An antibody Fv against an Id-2-related protein

An aspartate in a loop of the target, DNA-binding protein inhibitor Id-2-related protein, lies within reach of two antibody arginines, one from each chain. Every structure here is modelled, and every gain, loss or lack of change in binding is a computed estimate rather than a measurement.

Target: MSLTPELVAELEVLALFPLDSSQEGLKIHQTAAPKHIAAAQRLFDKDLTDQPDGGYLTSLGRDAAQNVQTVLTILREQETA

Starting Fv: VH: QVQLQQPGAELVRPGASVKLSCKASGYTSTFYVINWFKQRPDQGLEWIGRIEAYSGEAHYNQKFKDKAILTVDRSSSTAYMQLSSLTSEDSAVYYCTRWVVPEETYSYVHYWGQGTSVTVSS VL: DVVMTQTPLSLPVSLGDQASISCRSSQTLLSSAGDNYLHWYLQKPGQSPKLLIYKASNRASGVPDRFSGSGSGTDFTLKISRVEAEDLGVYFCSQRMGLSQTFGGGTKLEIK

Here is the predicted structure of the unmutated complex.
Amino acid sequence: MSLTPELVAELEVLALFPLDSSQEGLKIHQTAAPKHIAAAQRLFDKDLTDQPDGGYLTSLGRDAAQNVQTVLTILREQETA
Amino acid sequence: QVQLQQPGAELVRPGASVKLSCKASGYTSTFYVINWFKQRPDQGLEWIGRIEAYSGEAHYNQKFKDKAILTVDRSSSTAYMQLSSLTSEDSAVYYCTRWVVPEETYSYVHYWGQGTSVTVSS
Amino acid sequence: DVVMTQTPLSLPVSLGDQASISCRSSQTLLSSAGDNYLHWYLQKPGQSPKLLIYKASNRASGVPDRFSGSGSGTDFTLKISRVEAEDLGVYFCSQRMGLSQTFGGGTKLEIK
Repeated sequence: MSLTPELVAELEVLALFPLDSSQEGLKIHQTAAPKHIAAAQRLFDKDLTDQPDGGYLTSLGRDAAQNVQTVLTILREQETA
Repeated sequence: QVQLQQPGAELVRPGASVKLSCKASGYTSTFYVINWFKQRPDQGLEWIGRIEAYSGEAHYNQKFKDKAILTVDRSSSTAYMQLSSLTSEDSAVYYCTRWVVPEETYSYVHYWGQGTSVTVSS
Repeated sequence: DVVMTQTPLSLPVSLGDQASISCRSSQTLLSSAGDNYLHWYLQKPGQSPKLLIYKASNRASGVPDRFSGSGSGTDFTLKISRVEAEDLGVYFCSQRMGLSQTFGGGTKLEIK
């Protein structure tokens, strides 16, 4: 199973959400890369966020974002080998 | 294919409570959201709230937060809405629904249950 | 809350006529990605609502091409180029730019 460019962009946006504060959200600005503007909207369409340009994560979205960030941390630590 | 099964009718007395069911079939995942709507004759459709099957977390229209309680039983793929302190204003058809956005097409699909007709009569 | 206003409330037609229904929202429904989060539904007598048009102009699966949606921002239109008997019922516009979904009051399409 390969990752499509659309899925990669969605993972990249999920990785941007602040997880160490429950009071913060994310806004994808109109000047962001078009792929990230579109990805933010797809996350909303999938019920992972509460607004098309980001907003706050839903409970499912928070779990997805946490998993993405954990995986990236693990993979980046392997890069120093 | 997703199907949402609802009982057809409930007859209840004022002041009582009723628990409406919505059984989902056609998928095995717990990663879905059920939205609930109320429709009275000549009054259109109102969103009551939504529940995430994964977490059990619900979000409510402020108008209904003291009227409705949303729950889910993941083992039976069944969502529930309990309506309390029933009055004639609660007589309506209640729908459970699910949005789906298939990744390949990114086209919207909105599945609706058949609706449960609740009649509150003394 | 986003208020959705539909006109007309009742639309009598003859079969084969063109029909046009208007919907206005109290807030813009246009996203940063350029999509309008405005949806149209048809509810036939005794049935659940069915999604007809999503994101203003996209026909849902199985919807005939005589249905078309247009508009952007706050003003939207649904058109039926040649009304058939199966098209009769109540049409709703709806917005879903957040976790909630709100509907217009409906337009009843009926025979003159």

Numbering runs sequentially along each chain, and antibody residues are marked VH or VL. The aspartate is target Asp47, which forms salt bridges with VH Arg50 and VL Arg96. Nearby, a target helix presents Gln41 and Asp45 to CDR-L1, CDR-L2 and CDR-H3, while target Ser59 and Leu60 face CDR-H2. Each variant is compared with the parent sequence, the best design so far.

Threonine in place of VL Lys55, with isoleucine in place of VL Gly98, is predicted to impair binding severely. Lys55 pairs with target Asp45, and Gly98 grazes target Phe44 and Asp50. The variant has no reliable pose, so lost charge pairing and crowding are only possible explanations.

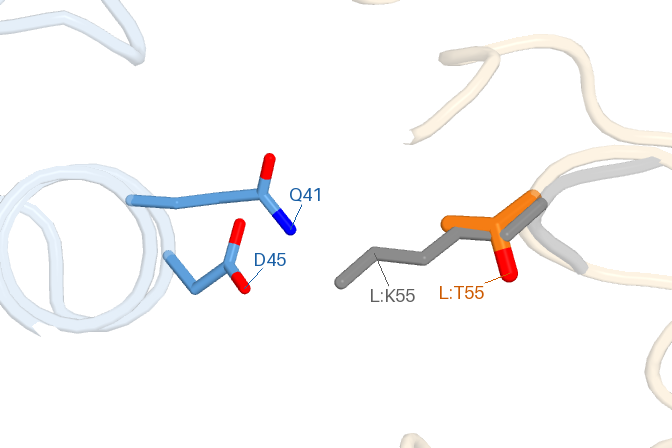
Threonine in place of VL Lys55, overlaid on the parent pose near target Gln41 and Asp45, with the old side chain gray, the new one orange and target residues blue. Each close-up shows one of several predicted models, with close polar atoms joined by dashes; the text counts only contacts that most of the models share.

With tyrosine in place of VL Ser32 and tryptophan in place of VL Tyr37, the Fv is predicted to bind much more weakly. Tyr37 hydrogen-bonds to target Gln41 and Asp45 and packs against Phe44 and Pro52, whereas Ser32 makes little contact. The larger rings may not fit, though the model cannot place this variant with confidence.

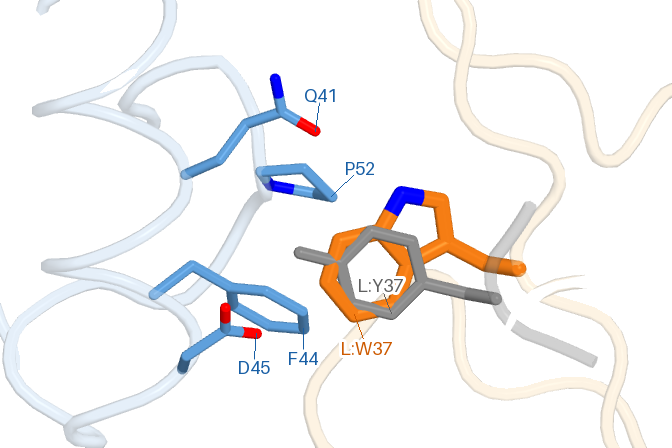
Tryptophan in place of VL Tyr37, with target Gln41, Phe44, Asp45 and Pro52.

Leucine in place of VH Tyr108 and asparagine in place of VL Tyr37 are together predicted to improve binding. Leu108 still packs against target Asp45 but cannot hydrogen-bond, and Asn37 keeps only the bond to target Gln41. Smaller side chains may let neighbouring residues settle, since VH Val101 now reaches target Lys46, VH Tyr106 reaches Glu6, and VL Ala33 reaches Ile37. Both mutations enter the parent sequence.

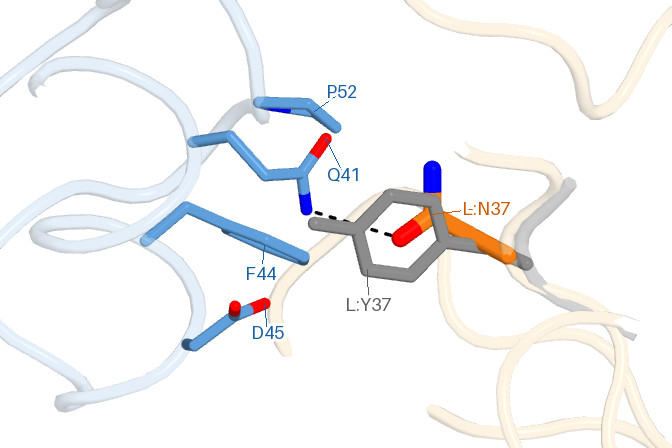
Asparagine in place of VL Tyr37, with target Gln41, Phe44, Asp45 and Pro52.

Phenylalanine in place of VH Tyr54, with arginine in place of VL Asn37, is expected to reduce affinity sharply. Phe54 packs against target Leu60, and Arg37 trades the Gln41 hydrogen bond for a salt bridge to Asp45. However, VH Arg50 loses its bridge to target Asp47, suggesting that a locally attractive contact can disturb the wider interface.

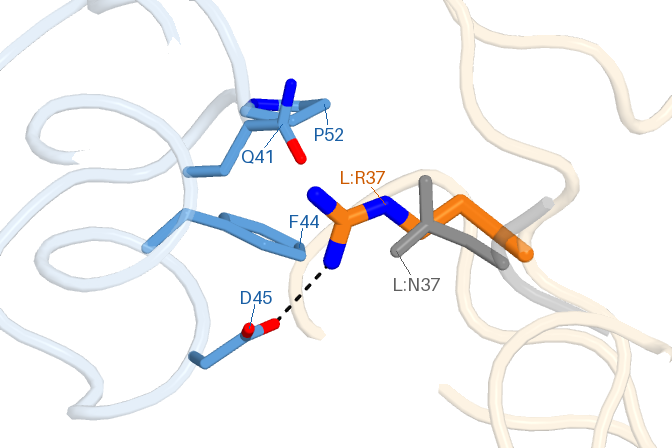
Arginine in place of VL Asn37, with target Gln41, Phe44, Asp45 and Pro52.

Threonine in place of VH Tyr54 and serine in place of VL Arg96 are predicted to destabilize the complex greatly. No dependable pose emerges. Tyr54 only brushes target Asp63 in the parent sequence, so the likelier cause is removing the positive charge that pairs with target Asp47.

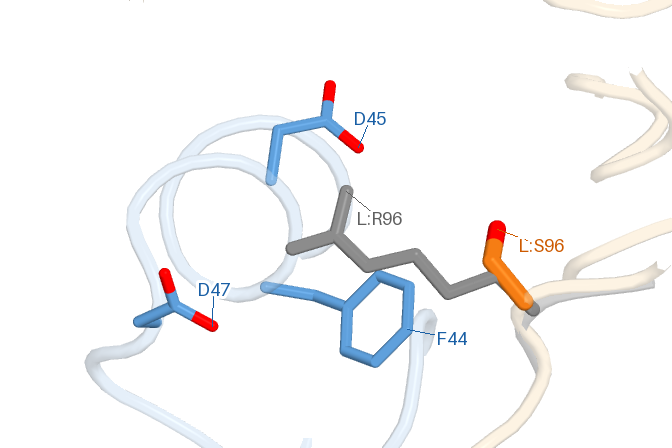
Serine in place of VL Arg96, overlaid on the parent pose near target Phe44, Asp45 and Asp47.

A variant with phenylalanine in place of VH Glu52 and tyrosine in place of VH Glu57 is predicted to bind more weakly. Glu52 hydrogen-bonds to the backbone of target Ser59 and Leu60, and Glu57 bonds to Ser59. The rings pack against target residues 58 to 60, but apparently cannot make up for those polar contacts.

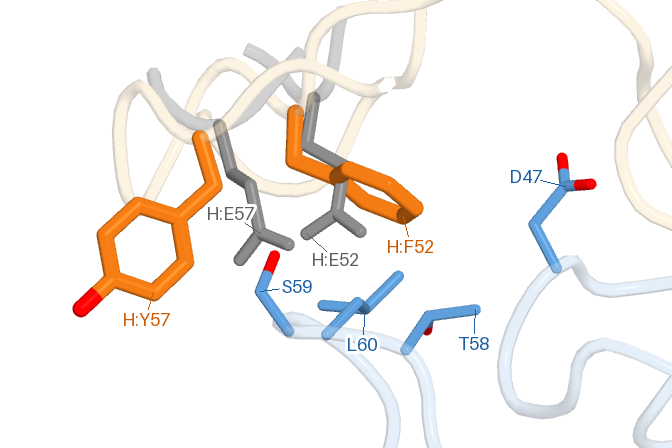
Phenylalanine in place of VH Glu52 and tyrosine in place of VH Glu57, with target Asp47, Thr58, Ser59 and Leu60.

Methionine in place of VL Ala33, with arginine in place of VL Gly98, is predicted to impair binding heavily. Ala33 rests against target Ile37 and Gln41, and Gly98 lies near Phe44 and Asp50. Either site may lack room for a long side chain, but the pose is too uncertain to tell.

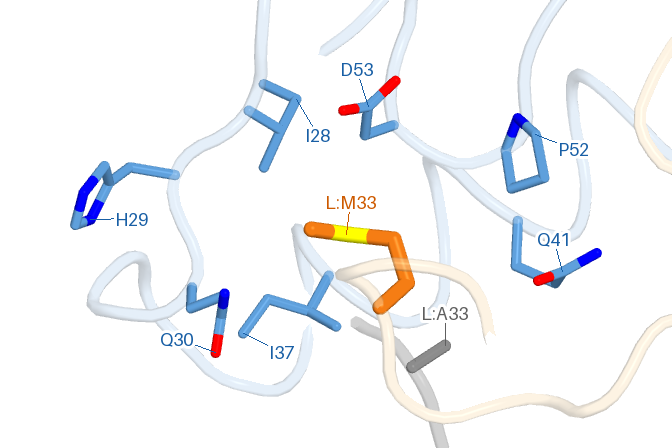
Methionine in place of VL Ala33, with nearby target residues including Ile37 and Gln41.

Aspartate in place of VH Ser55 and threonine in place of VL Ser31 are expected to reduce affinity. Asp55 gains a hydrogen bond to target Ser59, and Thr31 preserves the contacts with target Gln41 and Pro52. These contacts do not explain the decline.

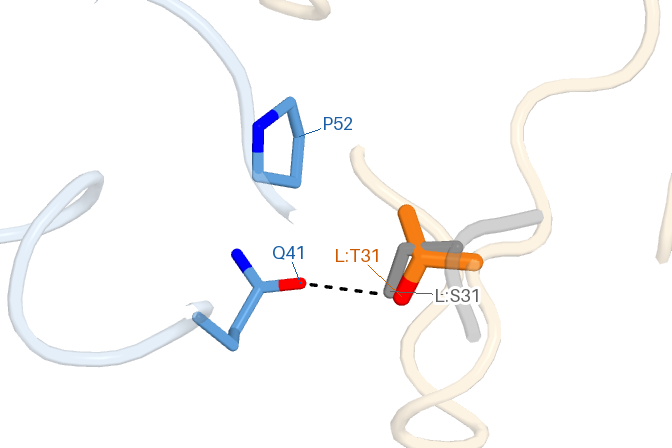
Threonine in place of VL Ser31, with target Gln41 and Pro52.

Proline in place of VH Tyr54, with phenylalanine in place of VL Leu99, is predicted to stabilize the complex. Phe99 extends the packing from target Asp50 to Thr58. Pro54 makes no lasting contact but may shape CDR-H2, where VH Glu52 and Ser55 gain hydrogen bonds to target Ser59 as VH Glu57 loses one. Both mutations are carried forward.

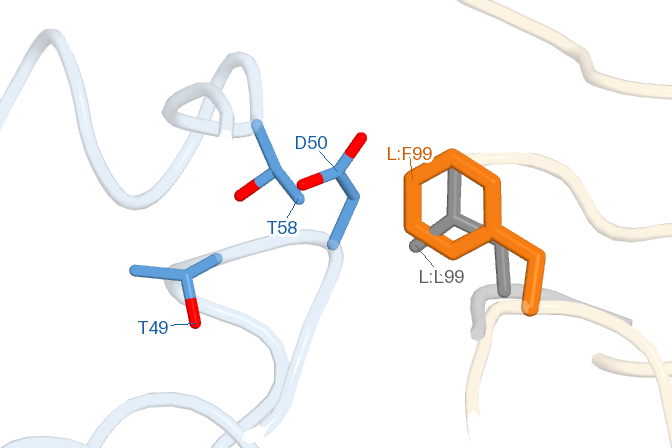
Phenylalanine in place of VL Leu99, with target Thr49, Asp50 and Thr58.

Given glutamine in place of VH Phe31 and alanine in place of VL Gly98, the Fv is predicted to bind more weakly. Gln31 still touches target Leu60 and adds a hydrogen bond to Asp63, while Ala98 remains marginal to the interface. Leu60 may prefer a nonpolar neighbour, or CDR-L3 may need glycine's backbone freedom.

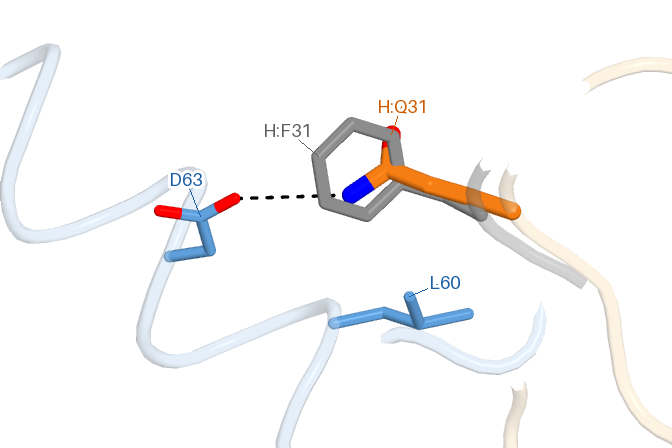
Glutamine in place of VH Phe31, with target Leu60 and Asp63.

Leucine in place of VH Glu52 and tryptophan in place of VL Met97 are predicted to impair binding. Trp97 keeps the packing against target Pro52 and adds a hydrogen bond to Gln51. Leu52, like the earlier phenylalanine, packs against target Thr58 and Leu60 but cannot hydrogen-bond to Ser59, a plausible cost even though VH Glu57 takes over that role.

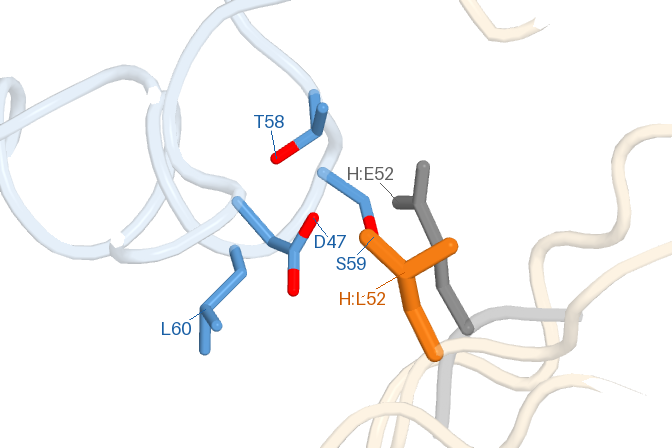
Leucine in place of VH Glu52, with target Asp47, Thr58, Ser59 and Leu60.

With asparagine in place of VH Thr30 and leucine in place of VL Ser32, the Fv is predicted to bind more tightly. Neither residue at VH position 30 touches the target consistently. Leu32, unlike the serine, packs against target His29, Gln30 and Asp53, and forms a backbone hydrogen bond with Asp53. Filling this edge of the site probably helps, and the parent sequence takes both mutations.

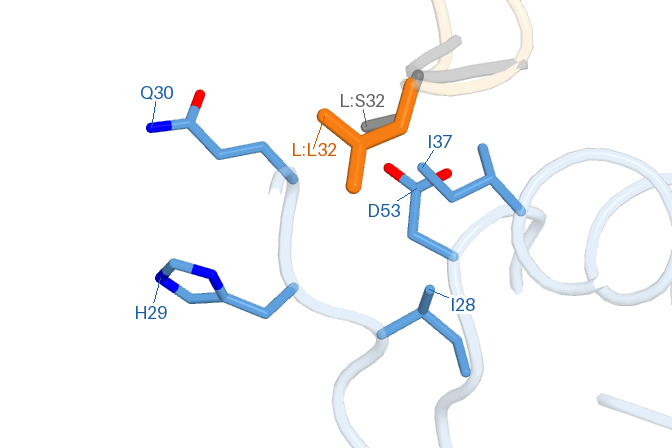
Leucine in place of VL Ser32, with target Ile28, His29, Gln30, Ile37 and Asp53.

Phenylalanine in place of VH Val101 and phenylalanine in place of VL Arg96 are expected to reduce affinity greatly. Phe101 adds target Arg42 to the valine's contacts with Asp45 and Lys46, and Phe96 packs against target Phe44. The extra packing seems a poor exchange for the salt bridge to Asp47.

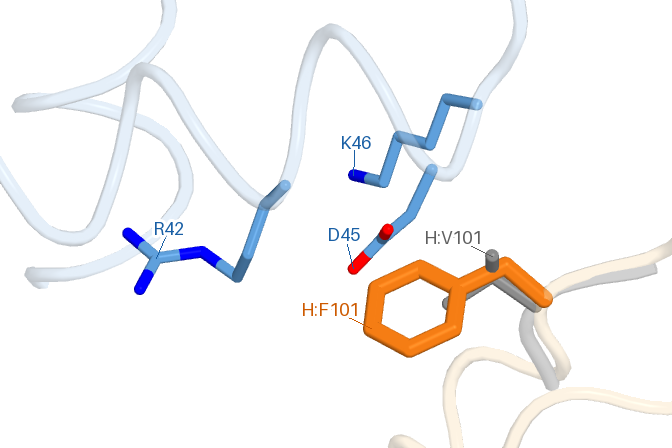
Phenylalanine in place of VH Val101, with target Arg42, Asp45 and Lys46.

Asparagine in place of VL Asp35, with glycine in place of VL Arg96, is predicted to destabilize the complex severely. Neutralizing Asp35 should ease repulsion from target Asp45, but glycine again removes a partner of Asp47, which probably matters more. The variant yields no trustworthy pose.

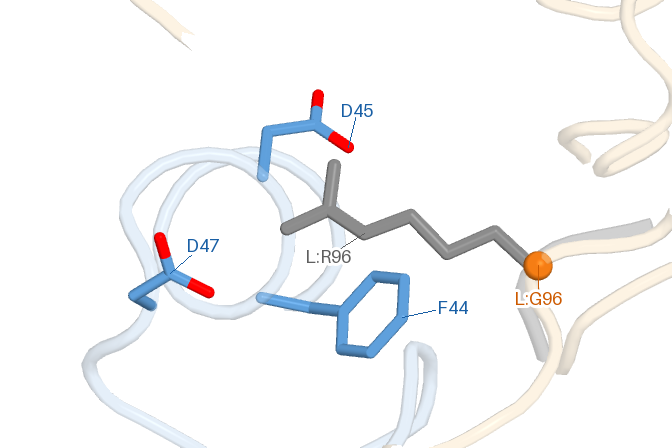
Glycine in place of VL Arg96, overlaid on the parent pose near target Phe44, Asp45 and Asp47.

Leucine in place of VH Tyr106 and leucine in place of VL Phe99 are predicted to leave binding essentially unchanged. Leu106 keeps target Glu6 but loses Arg42, and Leu99 keeps Asp50 but loses Thr58. Neither ring appears essential, and the parent sequence stands.

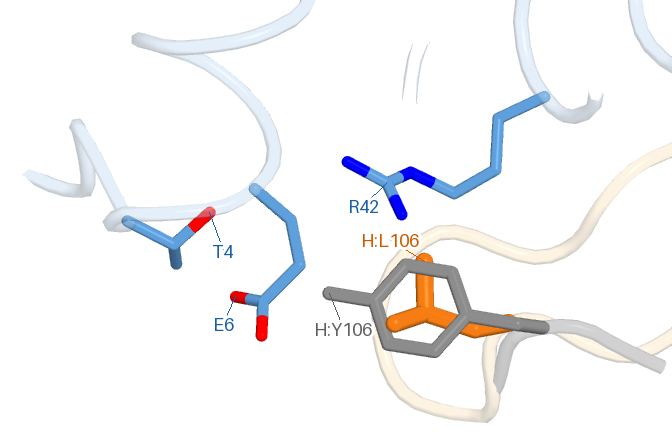
Leucine in place of VH Tyr106, with target Thr4, Glu6 and Arg42.

The best design overall carries VH Asn30, Pro54 and Leu108 with VL Leu32, Asn37 and Phe99. It has a confidently modelled interface and is predicted to bind far more tightly than the starting Fv.

Final Fv: VH: QVQLQQPGAELVRPGASVKLSCKASGYTSNFYVINWFKQRPDQGLEWIGRIEAPSGEAHYNQKFKDKAILTVDRSSSTAYMQLSSLTSEDSAVYYCTRWVVPEETYSLVHYWGQGTSVTVSS VL: DVVMTQTPLSLPVSLGDQASISCRSSQTLLSLAGDNNLHWYLQKPGQSPKLLIYKASNRASGVPDRFSGSGSGTDFTLKISRVEAEDLGVYFCSQRMGFSQTFGGGTKLEIK

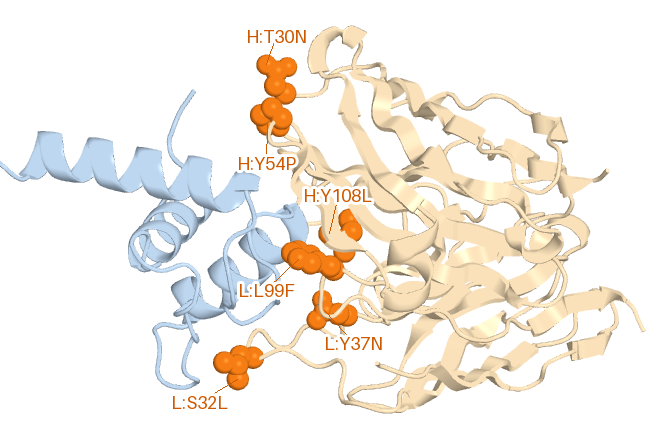
The final complex, with the target pale blue, the Fv pale orange and side chains that differ from the start as orange spheres.

Because the mutations come in pairs, individual preferences remain inferences. The predictions favor positive charges facing the target's aspartates: VH Arg50 and VL Arg96 at Asp47, and VL Lys55 at Asp45. They favor hydrogen-bonding side chains, with VH Glu52 at target Ser59 and a compact VL Asn37 at target Gln41. Nonpolar packing suits VH Phe31 against target Leu60, VH Leu108 beside Asp45, and VL Leu32 against His29, Gln30 and Asp53. They disfavor replacing VL Arg96, making VH position 52 hydrophobic, placing tryptophan or arginine at VL position 37, and adding a side chain at VL Gly98.